# Side-chain swaps in a minibinder against an EAL domain-containing protein

Our target is an EAL domain-containing protein from Alphaproteobacteria.

Target sequence: MTIATTSDTTRIFIDRARFVQAMSVATLQGHLNDRSLNAEVFEMAGRIGIDCLTIELVDVVPVLQQQGLI

Starting binder sequence: SYIVIYLNGGKEPPLYAEEGAEAIFYVLKTALEFEIWLAIEHRDEGWKRRLRGIADRIEKYVNELEENRVLTPRQIRILKRKIRELRSLLRQ

The predicted pose of the binder on its target:
């Protein structure tokens, strides 16, 4: 067992109905990649999902907020 | 119309937020609790330096949220208290 807490992950689901404009998975992924964040954006059952490292949440949340997702 | 947050790889019950401000508060509070735990568990200078950088960024963001009135005064007080706790650990 490693020090696995640095690998702890957080998954955020956002209902697509919250988007003012349709934002593609690729567009949001690009925003996160531009900031060198280890986040994976995907689509599931009418929701946008974001998997990220918990230690990077401080940098992920502002992106989501700036894009109007939260 | 819901935001659902799964923490700790899904090992903890999900958090539900009806609006963005509530979600931001939950996520930042959880992130700070995690960083405080890391500061307790990792006392070497490399980890302290990393966590100080994180504290700087989250404090800046929390100040912006306060300035723009995104979070309530109570939510801001809670987050700032946790930031102070983290910084205190990093000075030890």
């Amino acid at each position: 067992m490693t020090i696995a807490t640095t690998s702890d992950t957080t998954r955020i689901f956002i209902d697509r109905a919250r988007f003012v404009q349709a934002m593609s998975v690729a567009t949001l992924q690009g925003h996160l990649n531009d900031r060198s964040l280890n986040a994976e954006v995907f689509e599931m059952a009418g929701r946008i999902g974001i998997d990220c490292l918990t230690i990077e949440l401080v940098d992920v949340v502002p992106v989501l907020q700036q894009q109007g997702l939260i | 119309s819901y935001i659902v947050i799964y923490l700790n790889g899904g090992k903890e019950p999900p958090l539900y937020a009806e609006e963005g401000a509530e979600a931001i508060f939950y996520v930042l509070k959880t992130a700070l609790e995690f960083e405080i735990w890391l500061a307790i568990e990792h006392r070497d200078e490399g980890w302290k330096r990393r966590l100080r950088g994180i504290a700087d960024r989250i404090e800046k963001y929390v100040n912006e949220l306060e300035e723009n009135r995104v979070l309530t005064p109570r939510q801001i007080r809670i987050l700032k208290r946790k930031i102070r706790e983290l910084r205190s650990l990093l000075r030890q």

Every structure and binding outcome here is a computed prediction, and none has been measured.

## Glutamate 35 to tyrosine

We begin in the binder's first helix, swapping glutamate 35, which only grazes the target's Ile55, to tyrosine. With this swap, the predicted interaction is reinforced over the starting design, and the mutant becomes the reference we build on and compare against.

Tyr35 rests against the target's Ile55 and Val58 and hydrogen-bonds to their backbone. Tyrosine probably suits this spot because its ring covers hydrophobic side chains while its hydroxyl reaches the polar main chain.

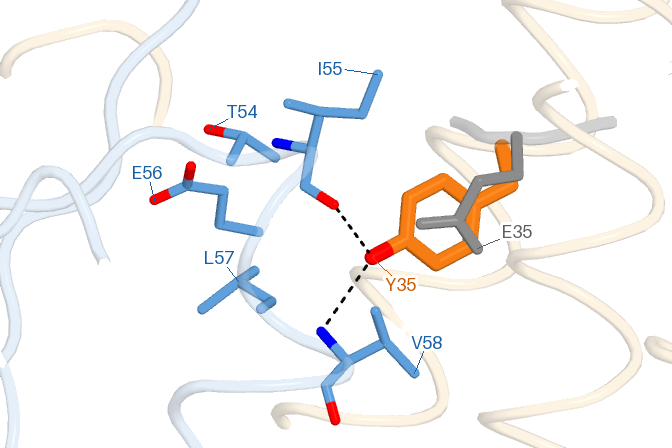
Glutamate 35 to tyrosine, with the old side chain gray, the new one orange and target residues Thr54 through Val58 blue. These views use one predicted model apiece and draw its polar contacts as dashes; the discussion ignores those that don't recur across predictions.

## Glutamate 19 to threonine

Next we swap glutamate 19, a loop residue with no lasting target contact, to threonine. The prediction flags an affinity gain, and this mutant becomes the reference.

Thr19 makes no lasting contact either. Elsewhere, binder Tyr2 gains a backbone hydrogen bond with target Asp15, and binder Ile24 meets target Val61. The effect may be indirect, since nothing at position 19 explains it.

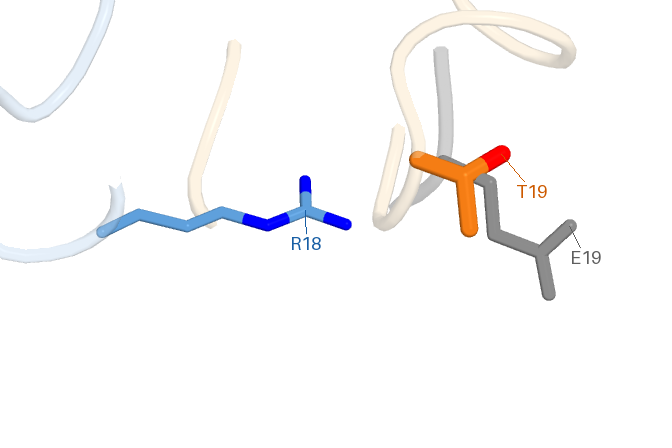
Glutamate 19 to threonine, shown with the target's Arg18.

## Tyrosine 6 to glutamine and glycine 9 to glutamine

Here tyrosine 6 and glycine 9 both go to glutamine. Tyr6, on the binder's strand, pairs backbones with target Arg11 and leans on Phe13, while Gly9, in the following loop, pairs with target Thr9. Together the swaps are modelled as affinity-neutral, so the reference stays.

Gln6 keeps the pairing and touches both target residues, though Gln9 loses its hydrogen bond. Backbone pairing needs no particular side chain, which may explain the tolerance at position 6.

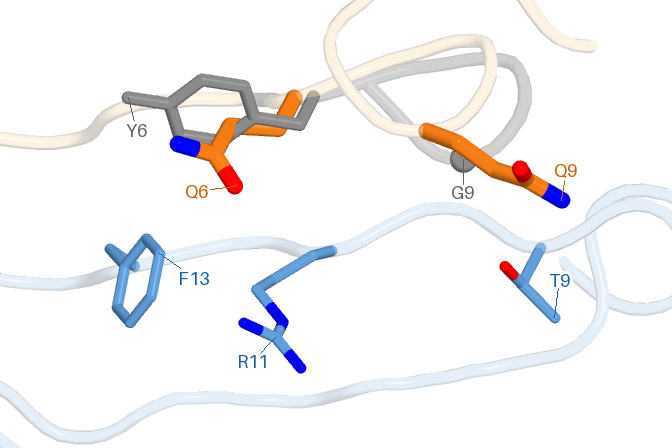
Tyrosine 6 and glycine 9 to glutamine, with target Thr9, Arg11 and Phe13.

## Tyrosine 35 to lysine

Now take tyrosine 35, seated on the target's Ile55 and Val58, to lysine. Compared with the reference, this is predicted to reduce affinity sharply, and we keep tyrosine.

Lys35 still touches and hydrogen-bonds to Ile55 but lets go of Val58, as does the binder's Ile54. A flexible, charged chain seems a poor substitute for a ring on this hydrophobic patch.

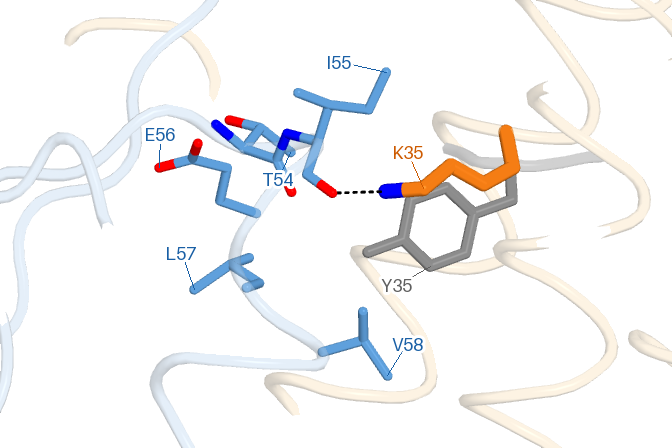
Tyrosine 35 to lysine, with target Thr54 through Val58.

## Arginine 57 to glutamine and tyrosine 61 to alanine

In the binder's second helix, we swap arginine 57 to glutamine and tyrosine 61 to alanine. The arginine forms a salt bridge with target Asp59, and the tyrosine covers target Val61 and Pro62. All told, this mutant is expected to bind far more weakly, and we set it aside.

Gln57 hydrogen-bonds to Asp59 and touches target Val58, but Ala61 holds onto nothing. Losing the ring is a plausible cause, although this mutant cannot separate the swaps.

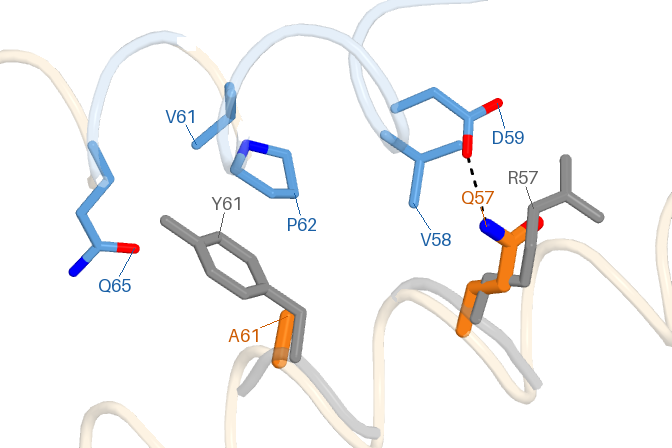
Arginine 57 to glutamine and tyrosine 61 to alanine, with target Val58, Asp59, Val61 and Pro62.

## Histidine 42 to leucine

Histidine 42, in a binder loop, hydrogen-bonds to the backbone of target Ala4. Swapping it to leucine leaves the computed interaction undisturbed, and the reference stands.

Leucine's side chain cannot make that bond and merely brushes target Thr6, so the bond probably contributes little.

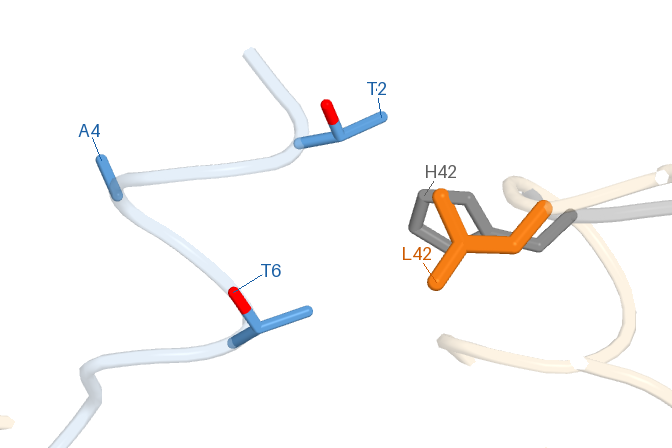
Histidine 42 to leucine, with target Thr2, Ala4 and Thr6.

## Asparagine 8 to glutamate

What about asparagine 8 to glutamate? This loop residue pairs its backbone with the target's Thr9. The prediction flags no real change in affinity, so asparagine stays.

Glu8 keeps the pairing but brings its negative charge near target Asp8, and binder Gly9 loses its bond to Thr9. Both look unfavorable, so the contacts don't readily explain the result.

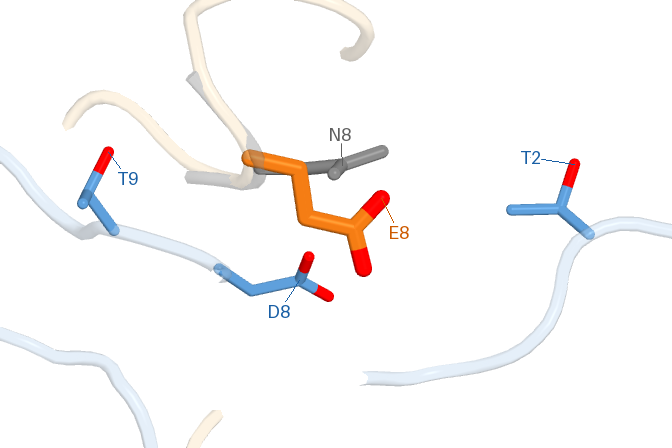
Asparagine 8 to glutamate, with target Thr2, Asp8 and Thr9.

## Tyrosine 2 to tryptophan

Just before the binder's strand, tyrosine 2 shares a backbone hydrogen bond with target Asp15 and lies against Arg18. Its swap to tryptophan is modelled as affinity-neutral and isn't carried forward.

Trp2 keeps those contacts and spreads over the target's Asp15 and Ala17, while binder Trp37 loses target Ile3 and Ala4. The gains and losses may cancel.

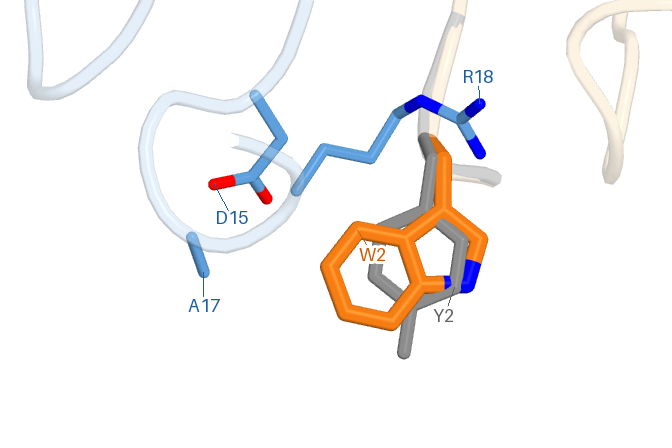
Tyrosine 2 to tryptophan, with target Asp15, Ala17 and Arg18.

## Isoleucine 54 to lysine and tyrosine 61 to histidine

Back in the second helix, we swap isoleucine 54 to lysine and tyrosine 61 to histidine. The isoleucine touches target Ile55 and Val58, and the tyrosine touches target Val61 and Pro62. Compared with the reference, the pair is predicted to reduce affinity greatly, and we keep neither.

Lys54 gains a salt bridge to target Asp59 and a hydrogen bond to Ile55's backbone, but loses Val58. His61 retains only Pro62. Polar contacts apparently fail to replace hydrophobic coverage, though either swap could be responsible.

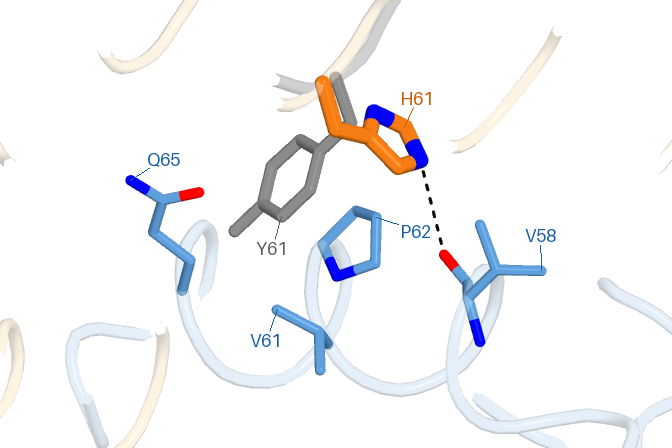
Tyrosine 61 to histidine, with target Val58, Val61, Pro62 and Gln65.

## Tyrosine 35 to alanine

Tyrosine 35 engages both the side chains and the backbone of target Ile55 and Val58, and this time it goes to alanine. All told, the mutant is expected to bind more weakly, so tyrosine remains.

Ala35 has no stable hold on the target. The predicted loss is smaller than with lysine, which suggests that a positive charge here costs something beyond the missing ring.

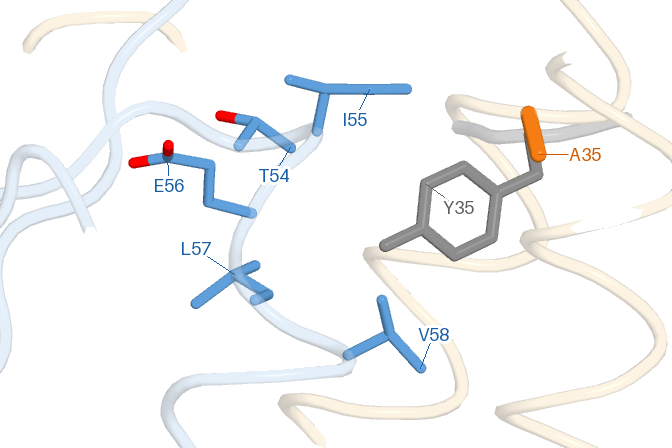
Tyrosine 35 to alanine, with target Thr54 through Val58.

## Leucine 7 to proline and valine 27 to leucine

Now we swap leucine 7 to proline and valine 27 to leucine. Leu7, in a loop, skims target Thr9 and Thr10, while Val27, in the first helix, sits against target Leu57 and Val61. With these swaps, the predicted interaction is reinforced, and both enter the reference.

Pro7 still only skims the threonines, and Leu27 trades Leu57 for target Ile12 while keeping Val61. Among other shifts, binder Asn8 gains a hydrogen bond to target Thr54, and binder Ile5 loses Ile12. Leucine may bridge the target's strand and helix, and proline may stiffen the loop, but we can't credit either alone.

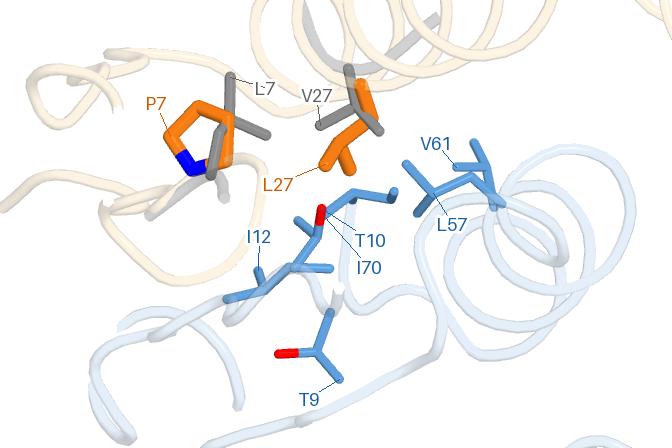
Valine 27 to leucine and leucine 7 to proline, with target Thr9, Thr10, Ile12, Leu57 and Val61.

## Phenylalanine 34 to valine

Phenylalanine 34, in the first helix, spans the target's Ala4, Thr5, Asp8, Thr54 and Ile55. We swap it to valine. The prediction flags little change in affinity, and the reference holds.

Val34 reaches only Thr54. Meanwhile, the backbone of binder Ser1 bonds to target Arg18, and binder Leu27 picks up target Leu57. These may compensate, or the ring may matter less than its reach suggests.

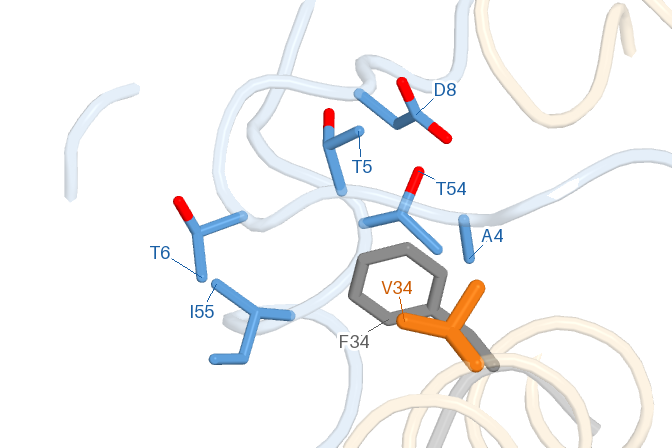
Phenylalanine 34 to valine, with target Ala4, Thr5, Asp8, Thr54 and Ile55.

## Phenylalanine 34 to glutamate

The same phenylalanine, lying between the target's N-terminal loop and its helix, now goes to glutamate. This swap is modelled as affinity-neutral, and we leave it behind.

Glu34 keeps target Thr54 and hydrogen-bonds to target Ser7 and the backbone of Asp8, despite that aspartate's like charge. The site is partly polar, which may be why it accepts such different side chains.

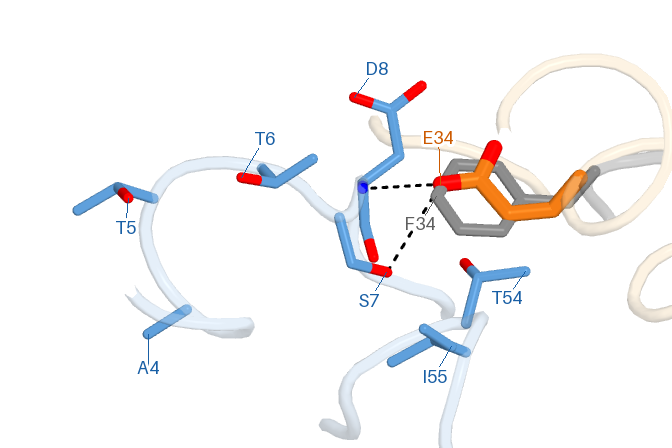
Phenylalanine 34 to glutamate, with target Ala4 through Asp8, Thr54 and Ile55.

## Tryptophan 47 to phenylalanine

In the second helix, tryptophan 47 contacts target Thr6 and Ile55. Its swap to phenylalanine is predicted to preserve affinity relative to the reference, which stays unchanged.

The smaller ring keeps Thr6 and gives up Ile55. The binder's Ile54 now meets Ile55, perhaps making up the difference.

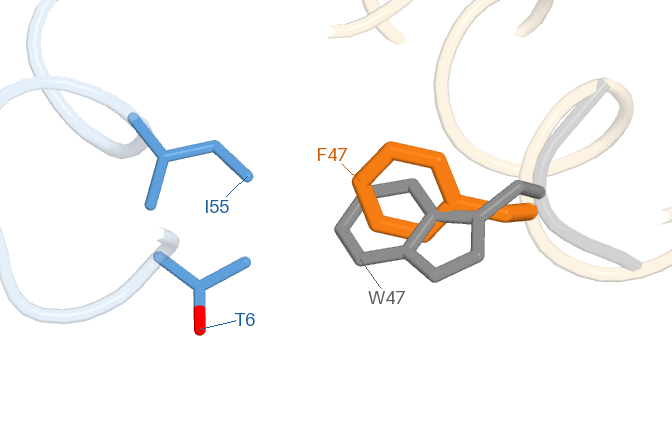
Tryptophan 47 to phenylalanine, with target Thr6 and Ile55.

## Arginine 57 to tyrosine

Next, arginine 57, the salt-bridge partner of target Asp59, goes to tyrosine. All told, the mutant is expected to bind about as well as the reference, so arginine stays.

Tyr57 gives up the bridge and settles against target Val58. The charge pair thus looks replaceable, hinting that alanine 61 is the costlier swap in the earlier mutant with glutamine 57.

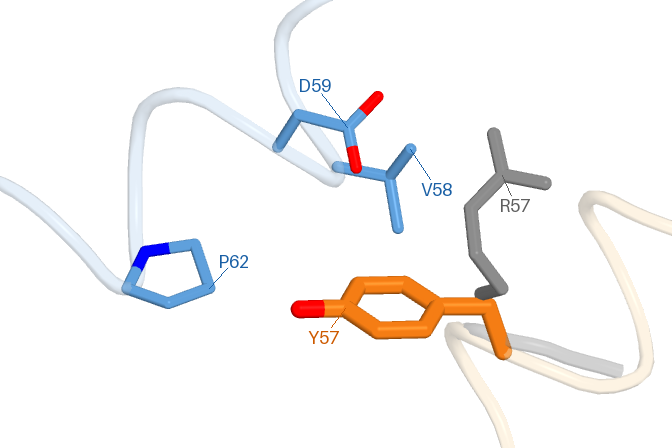
Arginine 57 to tyrosine, with target Val58, Asp59 and Pro62.

## Phenylalanine 34 to tryptophan and arginine 50 to leucine

Here we combine phenylalanine 34 to tryptophan with arginine 50 to leucine. Phe34 spans the target's loop and helix, while Arg50, in the second helix, hardly reaches target Ile55. The swaps leave the computed interaction undisturbed, and neither is kept.

Trp34 retains the old ring's partners except target Ala4, and Leu50 stays marginal. Neither reaches a new target residue, which probably explains the outcome.

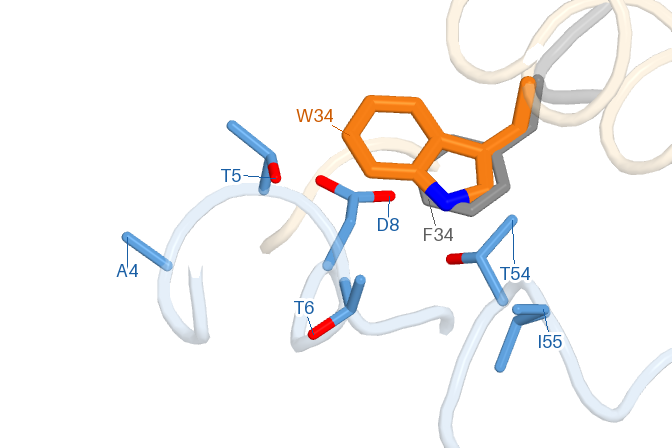
Phenylalanine 34 to tryptophan, with target Ala4, Thr5, Asp8, Thr54 and Ile55.

## Isoleucine 24 to valine

Isoleucine 24, in the first helix, nestles against target Val61, Gln65 and Ile70. We swap it to valine. The prediction flags essentially unchanged affinity, and isoleucine stays.

Val24 loses Gln65 but keeps Val61 and Ile70, so those hydrophobic partners may be enough.

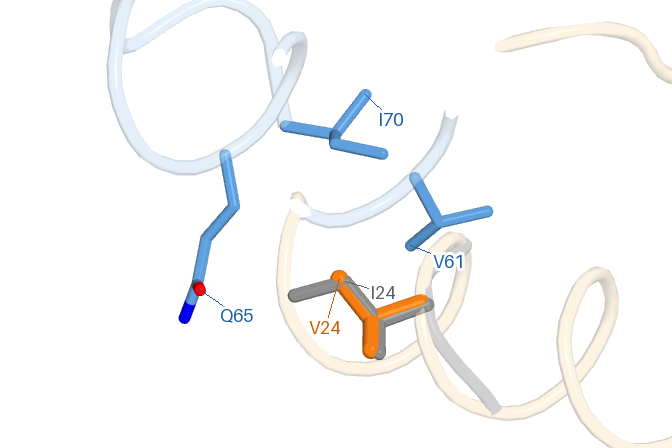
Isoleucine 24 to valine, with target Val61, Gln65 and Ile70.

## The best design and what this target wants

Our best design carries leucine 7 to proline, glutamate 19 to threonine, valine 27 to leucine and glutamate 35 to tyrosine. It is predicted to bind far better than the start, with a confidently modelled interface.

Its sequence: SYIVIYPNGGKEPPLYAETGAEAIFYLLKTALEFYIWLAIEHRDEGWKRRLRGIADRIEKYVNELEENRVLTPRQIRILKRKIRELRSLLRQ

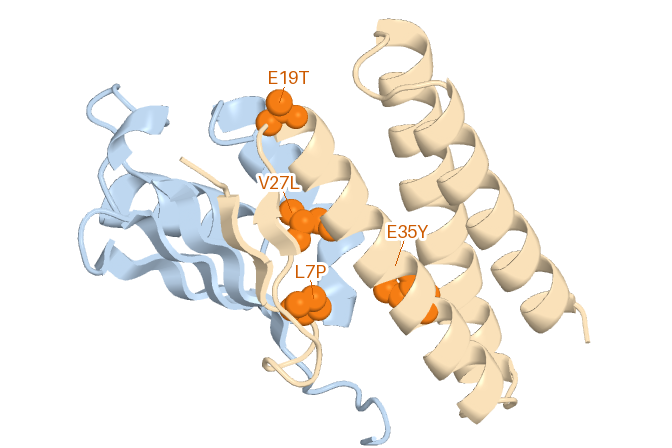
The whole complex, with the target pale blue, the binder pale orange and the side chains that differ from the start as orange spheres.

So what do the predictions favor? Above all, they favor covering the target's helical patch of Ile55, Val58, Val61 and Pro62. At binder position 35, tyrosine outranks glutamate, lysine and alanine, probably because it combines hydrophobic contact with bonds to the backbone. A hydrophobic residue at binder position 54 and a tyrosine at 61 also appear favored, though that evidence comes from paired swaps.

The modelled binder also pairs backbones with the target's strand, using its own Val4, Tyr6, Asn8 and Gly9. The predictions favor binder Leu27 and Pro7 together, and threonine over glutamate at 19 for unclear reasons. Binder positions 2, 6, 8, 9, 24, 34, 42, 47, 50 and 57 each tolerate at least one alternative.

What the predictions advise against is shrinking the side chains at binder positions 35 and 61, or placing lysine against the hydrophobic patch, even where it gains a salt bridge.